Scientist: The target is elongation factor Ts: MAAITAQVVNEFRKKTGLGLMECKKLLTEADGDLAKAETLAKERGLKQAELRAGRAATAGRVEAYIHHDSKSGVLVELNCETDFVARNDEFKQLAKDLALHVMAVNPKYVRREDVPADAVAEQKRIFISQVADKPEAIQEKIAVGKLDSWYAESVLMDQPFIRDDTKSVKDVIMAVNARVGENISIARFARFIVGEAR

The starting nanobody, numbered sequentially along its chain, is: EVQLLESGGGEVQPGGSLRLSCAASGFTFSKSTMSWYRQAPGKQREWVSVITKDGKDVYAESVKGRFTISRDNAKNTLYLQMSSLRAEDTAVYYCAKLHEDGPMWGFYWGQGTLVTVKP

Every structure and outcome here is a computed prediction, with nothing measured in a lab. What does the binder swap D57G do?

Colleague: The modelled interaction gets weaker. D57, in CDR2, hydrogen bonds to the target's H67 and H68, and its backbone also bonds to H67. Glycine removes the side chain and loosens the backbone, either of which may be why the binder has no reliable placement. The starting design remains our template, the best design so far.

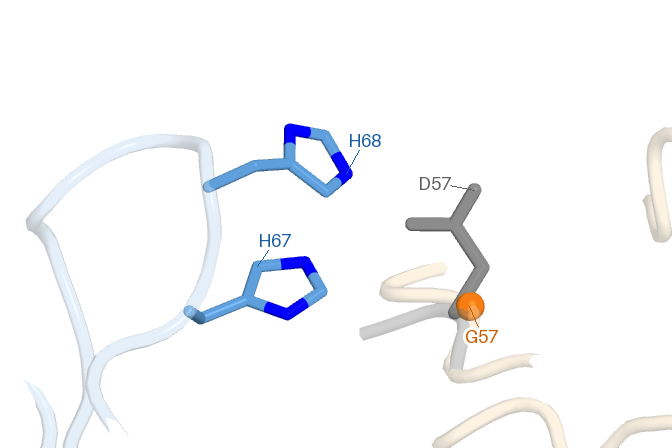
D57G is overlaid on the earlier pose, with the old side chain gray, the new residue orange and target H67 and H68 blue. Each close-up shows one of several predicted models, with close polar atoms joined by dashes; a bond that most other predictions lack is treated as absent in the text.

Scientist: What about F107Y?

Colleague: It comes out behind the template. F107, in CDR3, rests against the target's P160 and D165. Tyrosine adds only a hydroxyl, yet the docking becomes uncertain, suggesting little tolerance for extra size or polarity there.

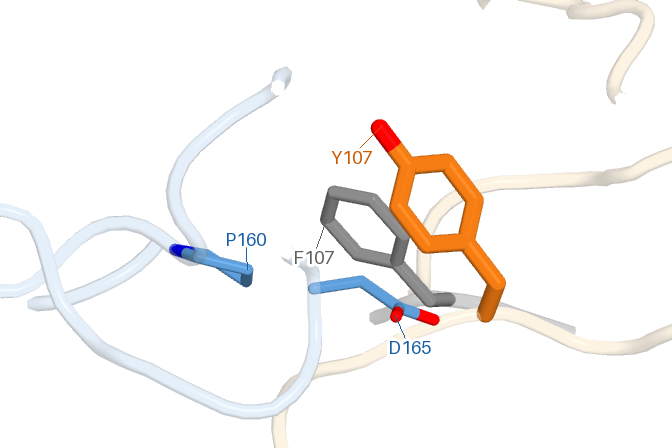
F107Y is shown with target P160 and D165.

Scientist: How does E100F fare?

Colleague: It comes out ahead and becomes the template. E100, in CDR3, has no lasting contact, whereas phenylalanine lies against A152 and E153 on a target helix. It plausibly helps by covering that surface and removing a negative charge near an acidic residue. The pose also shifts: binder G102 gains a backbone hydrogen bond to target S149, binder K56 leaves target H67, and binder H99 and W105 leave target E153.

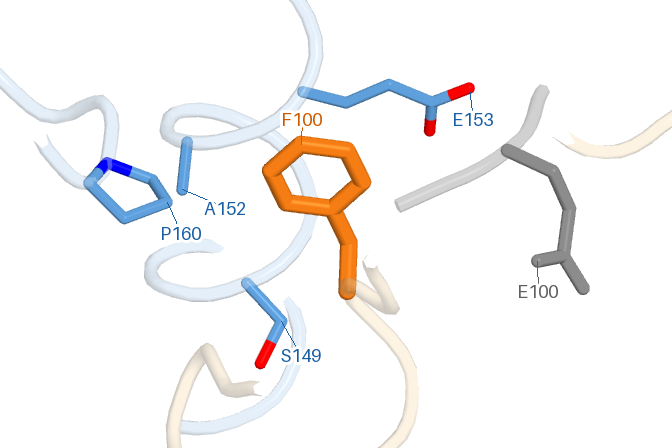
E100F is shown with target S149, A152, E153 and P160, the old binder overlaid on the new pose.

Scientist: And T52M+V58M+F100R+G102Q?

Colleague: By the model, that design is far less likely to bind, so the template stays. In its CDR2, T52 grazes target M103, A104 and R191, and V58 touches target M103. In its CDR3, F100 and G102 hold the target's S149, A152 and E153. The variant cannot be placed with confidence. Losing the ring may contribute, but this round cannot assign blame to any one swap.

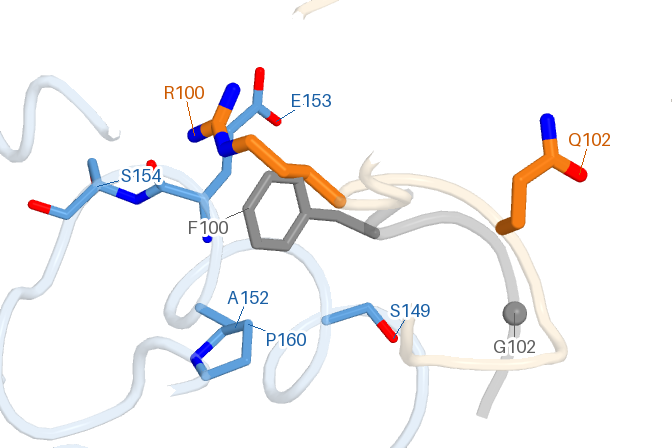
F100R+G102Q is overlaid on the earlier pose beside target S149, A152, E153, S154 and P160.

Scientist: What happens with F107H?

Colleague: The modelled interaction gets much weaker, and the swap is dropped. Binder F107 leans on target D165 in this template, while histidine leaves no dependable docking. Histidine is aromatic but smaller and more polar, so a ring alone seems insufficient.

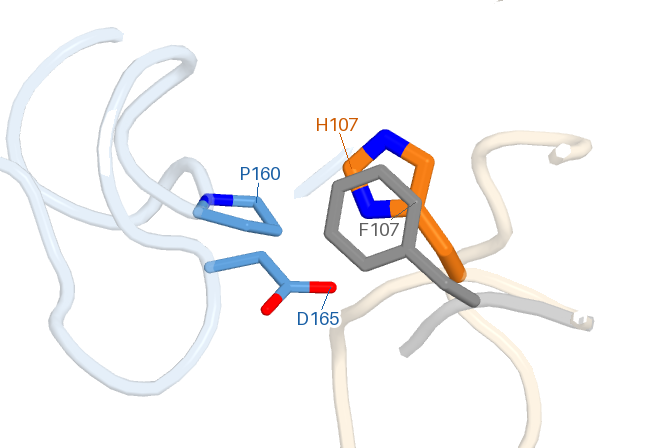
F107H appears beside target P160 and D165.

Scientist: What does K56Y do in CDR2?

Colleague: The prediction is about level, so the template keeps lysine. K56 lies along the target's M103 and I193, and tyrosine retains both while adding target S72. A ring can apparently stand in for lysine's hydrocarbon stem, and the positive charge seems dispensable.

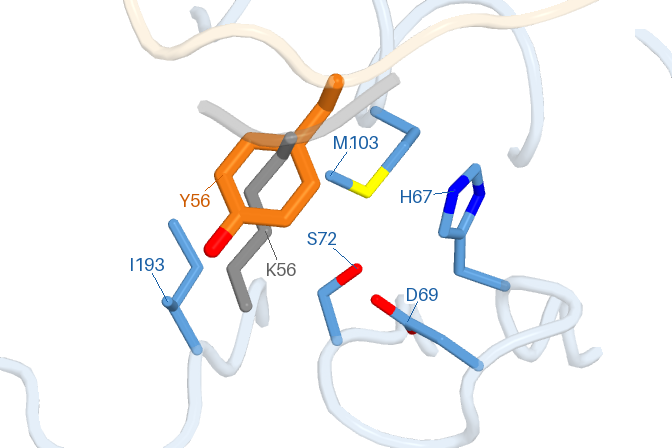
K56Y is shown among target H67, D69, S72, M103 and I193.

Scientist: How about T33E+K56E+D57Y+F107W?

Colleague: It falls far behind in the prediction and is set aside. In the template, T33 of CDR1 skims target A104, K56 meets target M103 and I193, D57 bonds to target H67 and H68, and F107 meets target D165. The variant has no trustworthy pose to compare. Positions 57 and 107 are already sensitive on their own, but the effects of the new charges and larger rings cannot be separated.

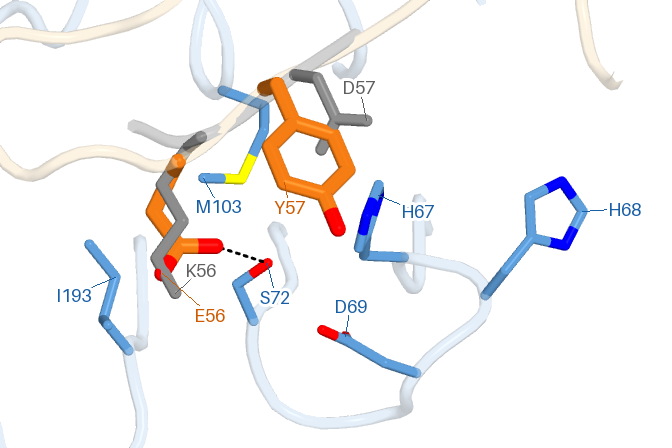
K56E+D57Y is shown with target H67, H68, D69, S72, M103 and I193.

Scientist: And M104D?

Colleague: The modelled interaction gets stronger, making this the new template. Binder M104, in CDR3, only brushes target S149, and aspartate has no consistent partner on the target. The contacts do not explain the gain.

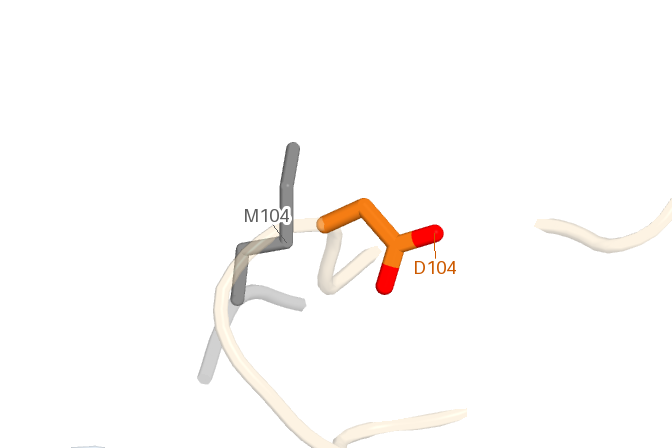
M104D is shown with no target residue near enough to draw.

Scientist: What comes of D57I?

Colleague: The design is much less likely to bind, by the model, and aspartate stays. Binder D57 holds target H67 through both backbone and side chain, while the isoleucine variant finds no convincing placement. Like glycine, isoleucine cannot make a side-chain hydrogen bond, which points to that bond as an anchor.

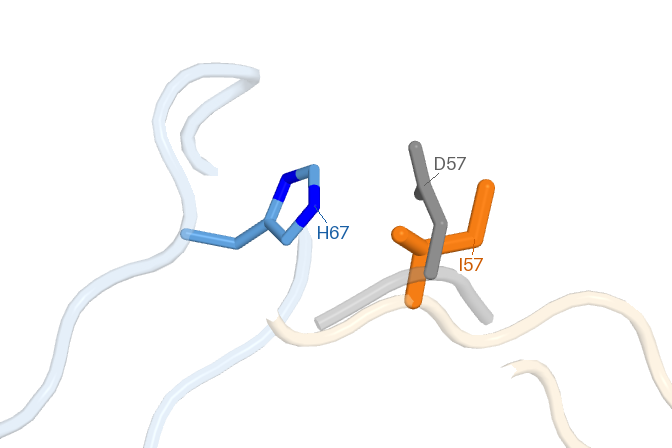
D57I is overlaid on the earlier pose next to target H67.

Scientist: What about F100L?

Colleague: It comes out far behind, so it is not carried forward. Binder F100 now spans the target's A152, E153 and P160, and with leucine the docking is unresolved. Hydrophobicity alone seems not to suffice, and the broad, flat ring may fit this surface better than a branched chain.

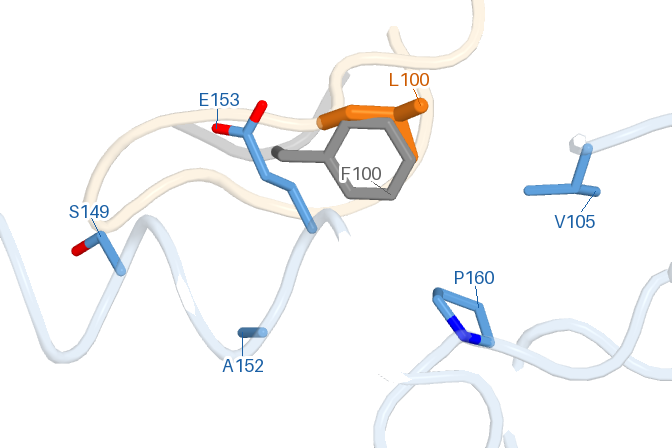
F100L is shown among target V105, S149, A152, E153 and P160.

Scientist: How does V58M do on its own?

Colleague: The modelled interaction gets much stronger, and the template takes the swap. Valine, in CDR2, touches the target's L100 and M103. Methionine keeps those and reaches target Y65 and A104, so its long, flexible chain probably fills this hydrophobic patch better. Elsewhere, binder K56 regains target H67, and binder W105 loses target S168. The same swap is part of an earlier losing combination, which shows how a group can conceal a useful change.

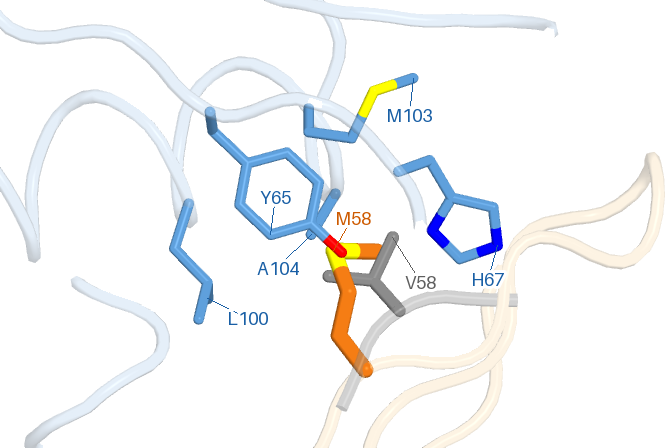
V58M is shown with target Y65, H67, L100, M103 and A104.

Scientist: What does S32N+D54E+K56F+L98M give?

Colleague: It comes out ahead in the prediction, and all four swaps enter the template. Binder position 32, in CDR1, has no lasting contact either way. In CDR2, D54 only grazes target I193, while the longer glutamate rests on it and forms a salt bridge with target R191, though close to the like charge of target E196. F56 gives up lysine's salt bridge to target D69, keeps target H67 and adds K71, S72 and I193. In CDR3, M98 retains leucine's contact with target V105 and adds P160.

Elsewhere, binder T33 gains a hydrogen bond to the backbone of target A104, binder W105 reaches target D148, and binder F107 trades target I162 for P160. Binder T52 loses target A104, and binder F100 loses target P160. No single swap can take the credit.

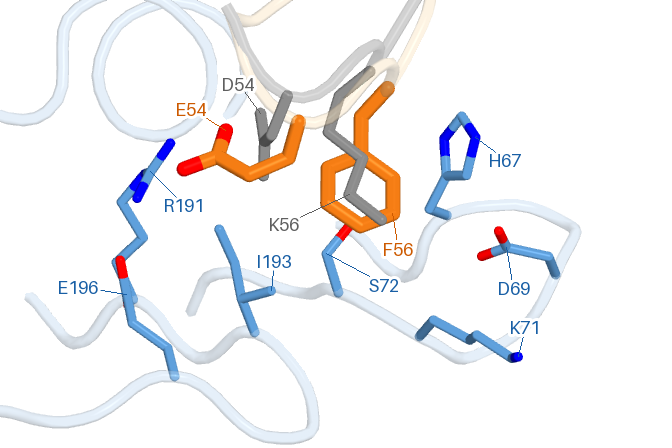
K56F+D54E is shown with target H67, D69, K71, S72, R191, I193 and E196.

Scientist: And G106I?

Colleague: By the model, binding becomes far less likely, so glycine stays. G106, in CDR3, lightly touches target P160, and isoleucine makes no stable contact. Its binder neighbor W105 exchanges target D148 for E153. Those small changes hardly explain so large a loss, though the loop may need a backbone shape that glycine allows.

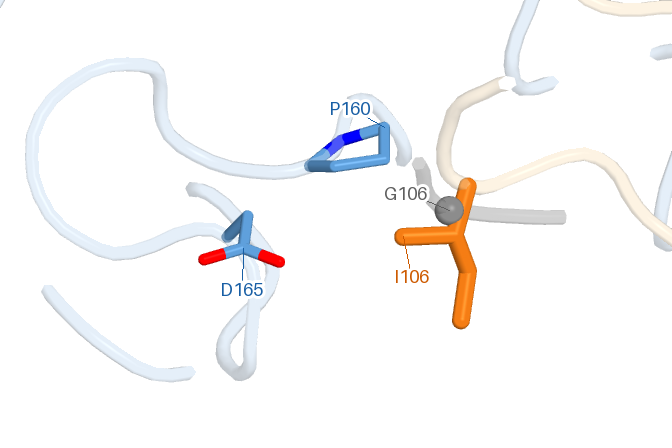
G106I appears with target P160 and D165.

Scientist: How does F56I compare?

Colleague: The modelled interaction is about unchanged, and the template keeps phenylalanine. Isoleucine retains the target's H67, S72 and I193, trading K71 for M103. Binder T52 also picks up target A104, and binder M98 picks up target I162. Position 56 seems to accept several side chains with enough hydrocarbon surface.

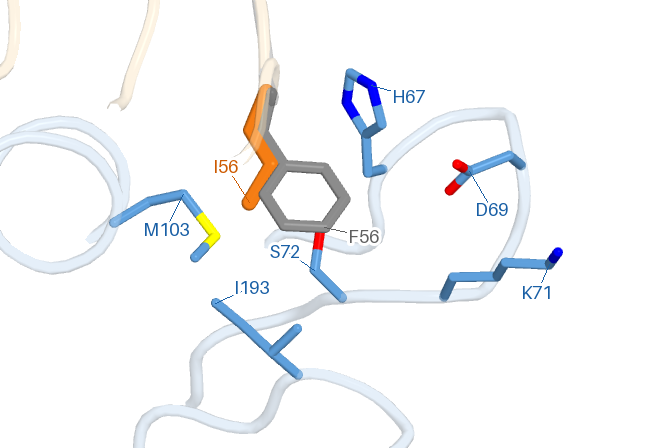
F56I is shown among target H67, D69, K71, S72, M103 and I193.

Scientist: What happens with F100S?

Colleague: It comes out behind and is dropped. Serine loses the ring's contacts with target A152 and E153 and makes no lasting ones of its own. Binder W47 and M98 gain target I162, but M98 leaves target V105 and P160, and binder M58 leaves target L100. This again suggests that the ring matters, though the contacts do not say why serine costs less here than leucine does in an earlier template.

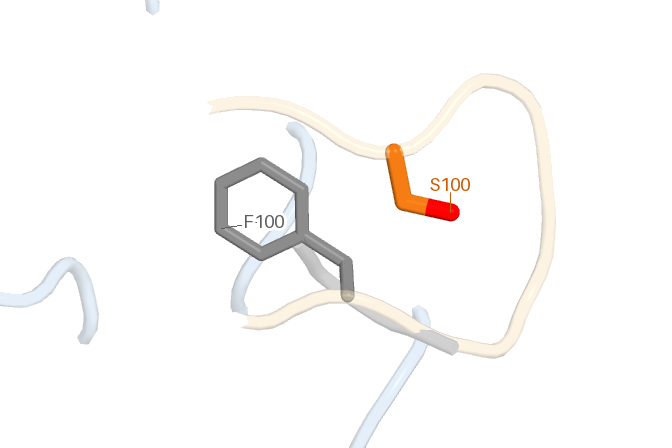
F100S is shown with the old binder overlaid on the new pose and no target residue near enough to draw.

Scientist: What about T33Y+F56S+M58V+F100L?

Colleague: The modelled interaction gets far weaker, leaving the template as it is. These swaps alter binder T33, which bonds to target A104, binder F56 beside target H67 and I193, binder M58 in the hydrophobic patch, and binder F100 on target A152 and E153. No credible pose emerges. M58V undoes a large gain and F100L is costly alone, so both are suspects, but this round isolates neither.

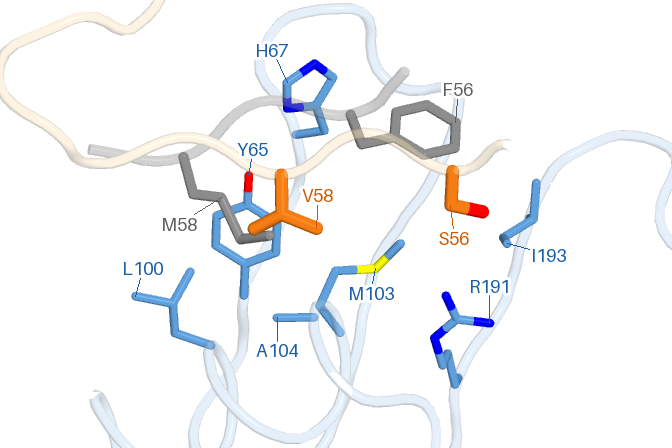
M58V+F56S is shown with target Y65, H67, L100, M103, A104, R191 and I193.

Scientist: And F107K?

Colleague: That design is less likely to bind, by the model, and the template holds. Binder F107 sits against target P160 and D165. Lysine might be expected to pair with that aspartate, but it settles on no target residue. Binder W47 and M98 gain target I162, while M98 loses target V105 and P160 and binder M58 loses target L100. Together with tyrosine and histidine, this suggests that the position prefers a nonpolar ring despite the nearby charge.

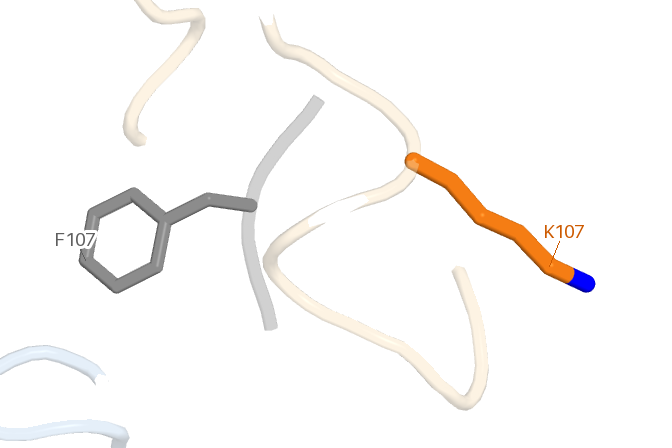
F107K is shown with the old binder overlaid on the new pose and no target residue within drawing range.

Scientist: Which design is best overall?

Colleague: The one carrying S32N+D54E+K56F+V58M+L98M+E100F+M104D. It comes out far ahead of the start, with a confidently predicted interface: EVQLLESGGGEVQPGGSLRLSCAASGFTFSKNTMSWYRQAPGKQREWVSVITKEGFDMYAESVKGRFTISRDNAKNTLYLQMSSLRAEDTAVYYCAKMHFDGPDWGFYWGQGTLVTVKP

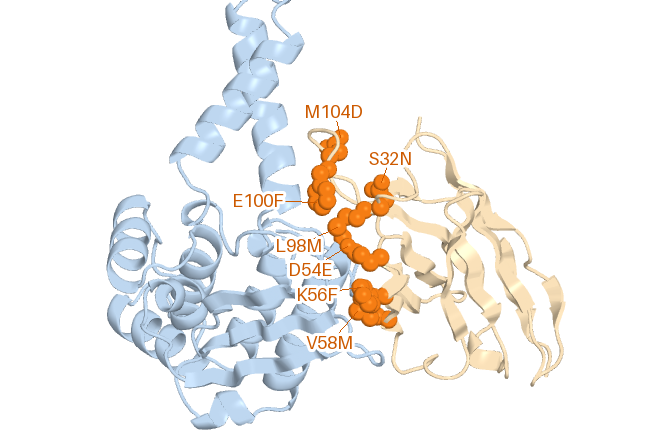
The whole final complex shows the target in pale blue, the binder in pale orange and the side chains that differ from the start as orange spheres.

Scientist: What does this target want from a binder?

Colleague: In CDR2, the predictions favor aspartate at 57 to hydrogen bond with target H67, and methionine at 58 to cover target Y65, L100, M103 and A104. Binder position 56 is more forgiving, with tyrosine matching lysine and isoleucine matching phenylalanine. In CDR3, they favor phenylalanine at 100 against target A152 and E153, phenylalanine at 107 against target P160 and D165, and glycine at 106. Binder D104 helps for no visible reason, while binder E54 and M98 have support only as part of a group.

The modelled interface also uses binder W105 on the target helix around S149, and framework residues Y37, R45, W47 and W109 along the target loop bearing I162, R163 and D165, though no round tests them. The predictions argue against removing the hydrogen-bonding side chain at binder position 57, shortening 58 to valine, putting a bulky branched residue at 106, or replacing the phenylalanines at 100 and 107, even with residues as similar as leucine at 100 or tyrosine at 107.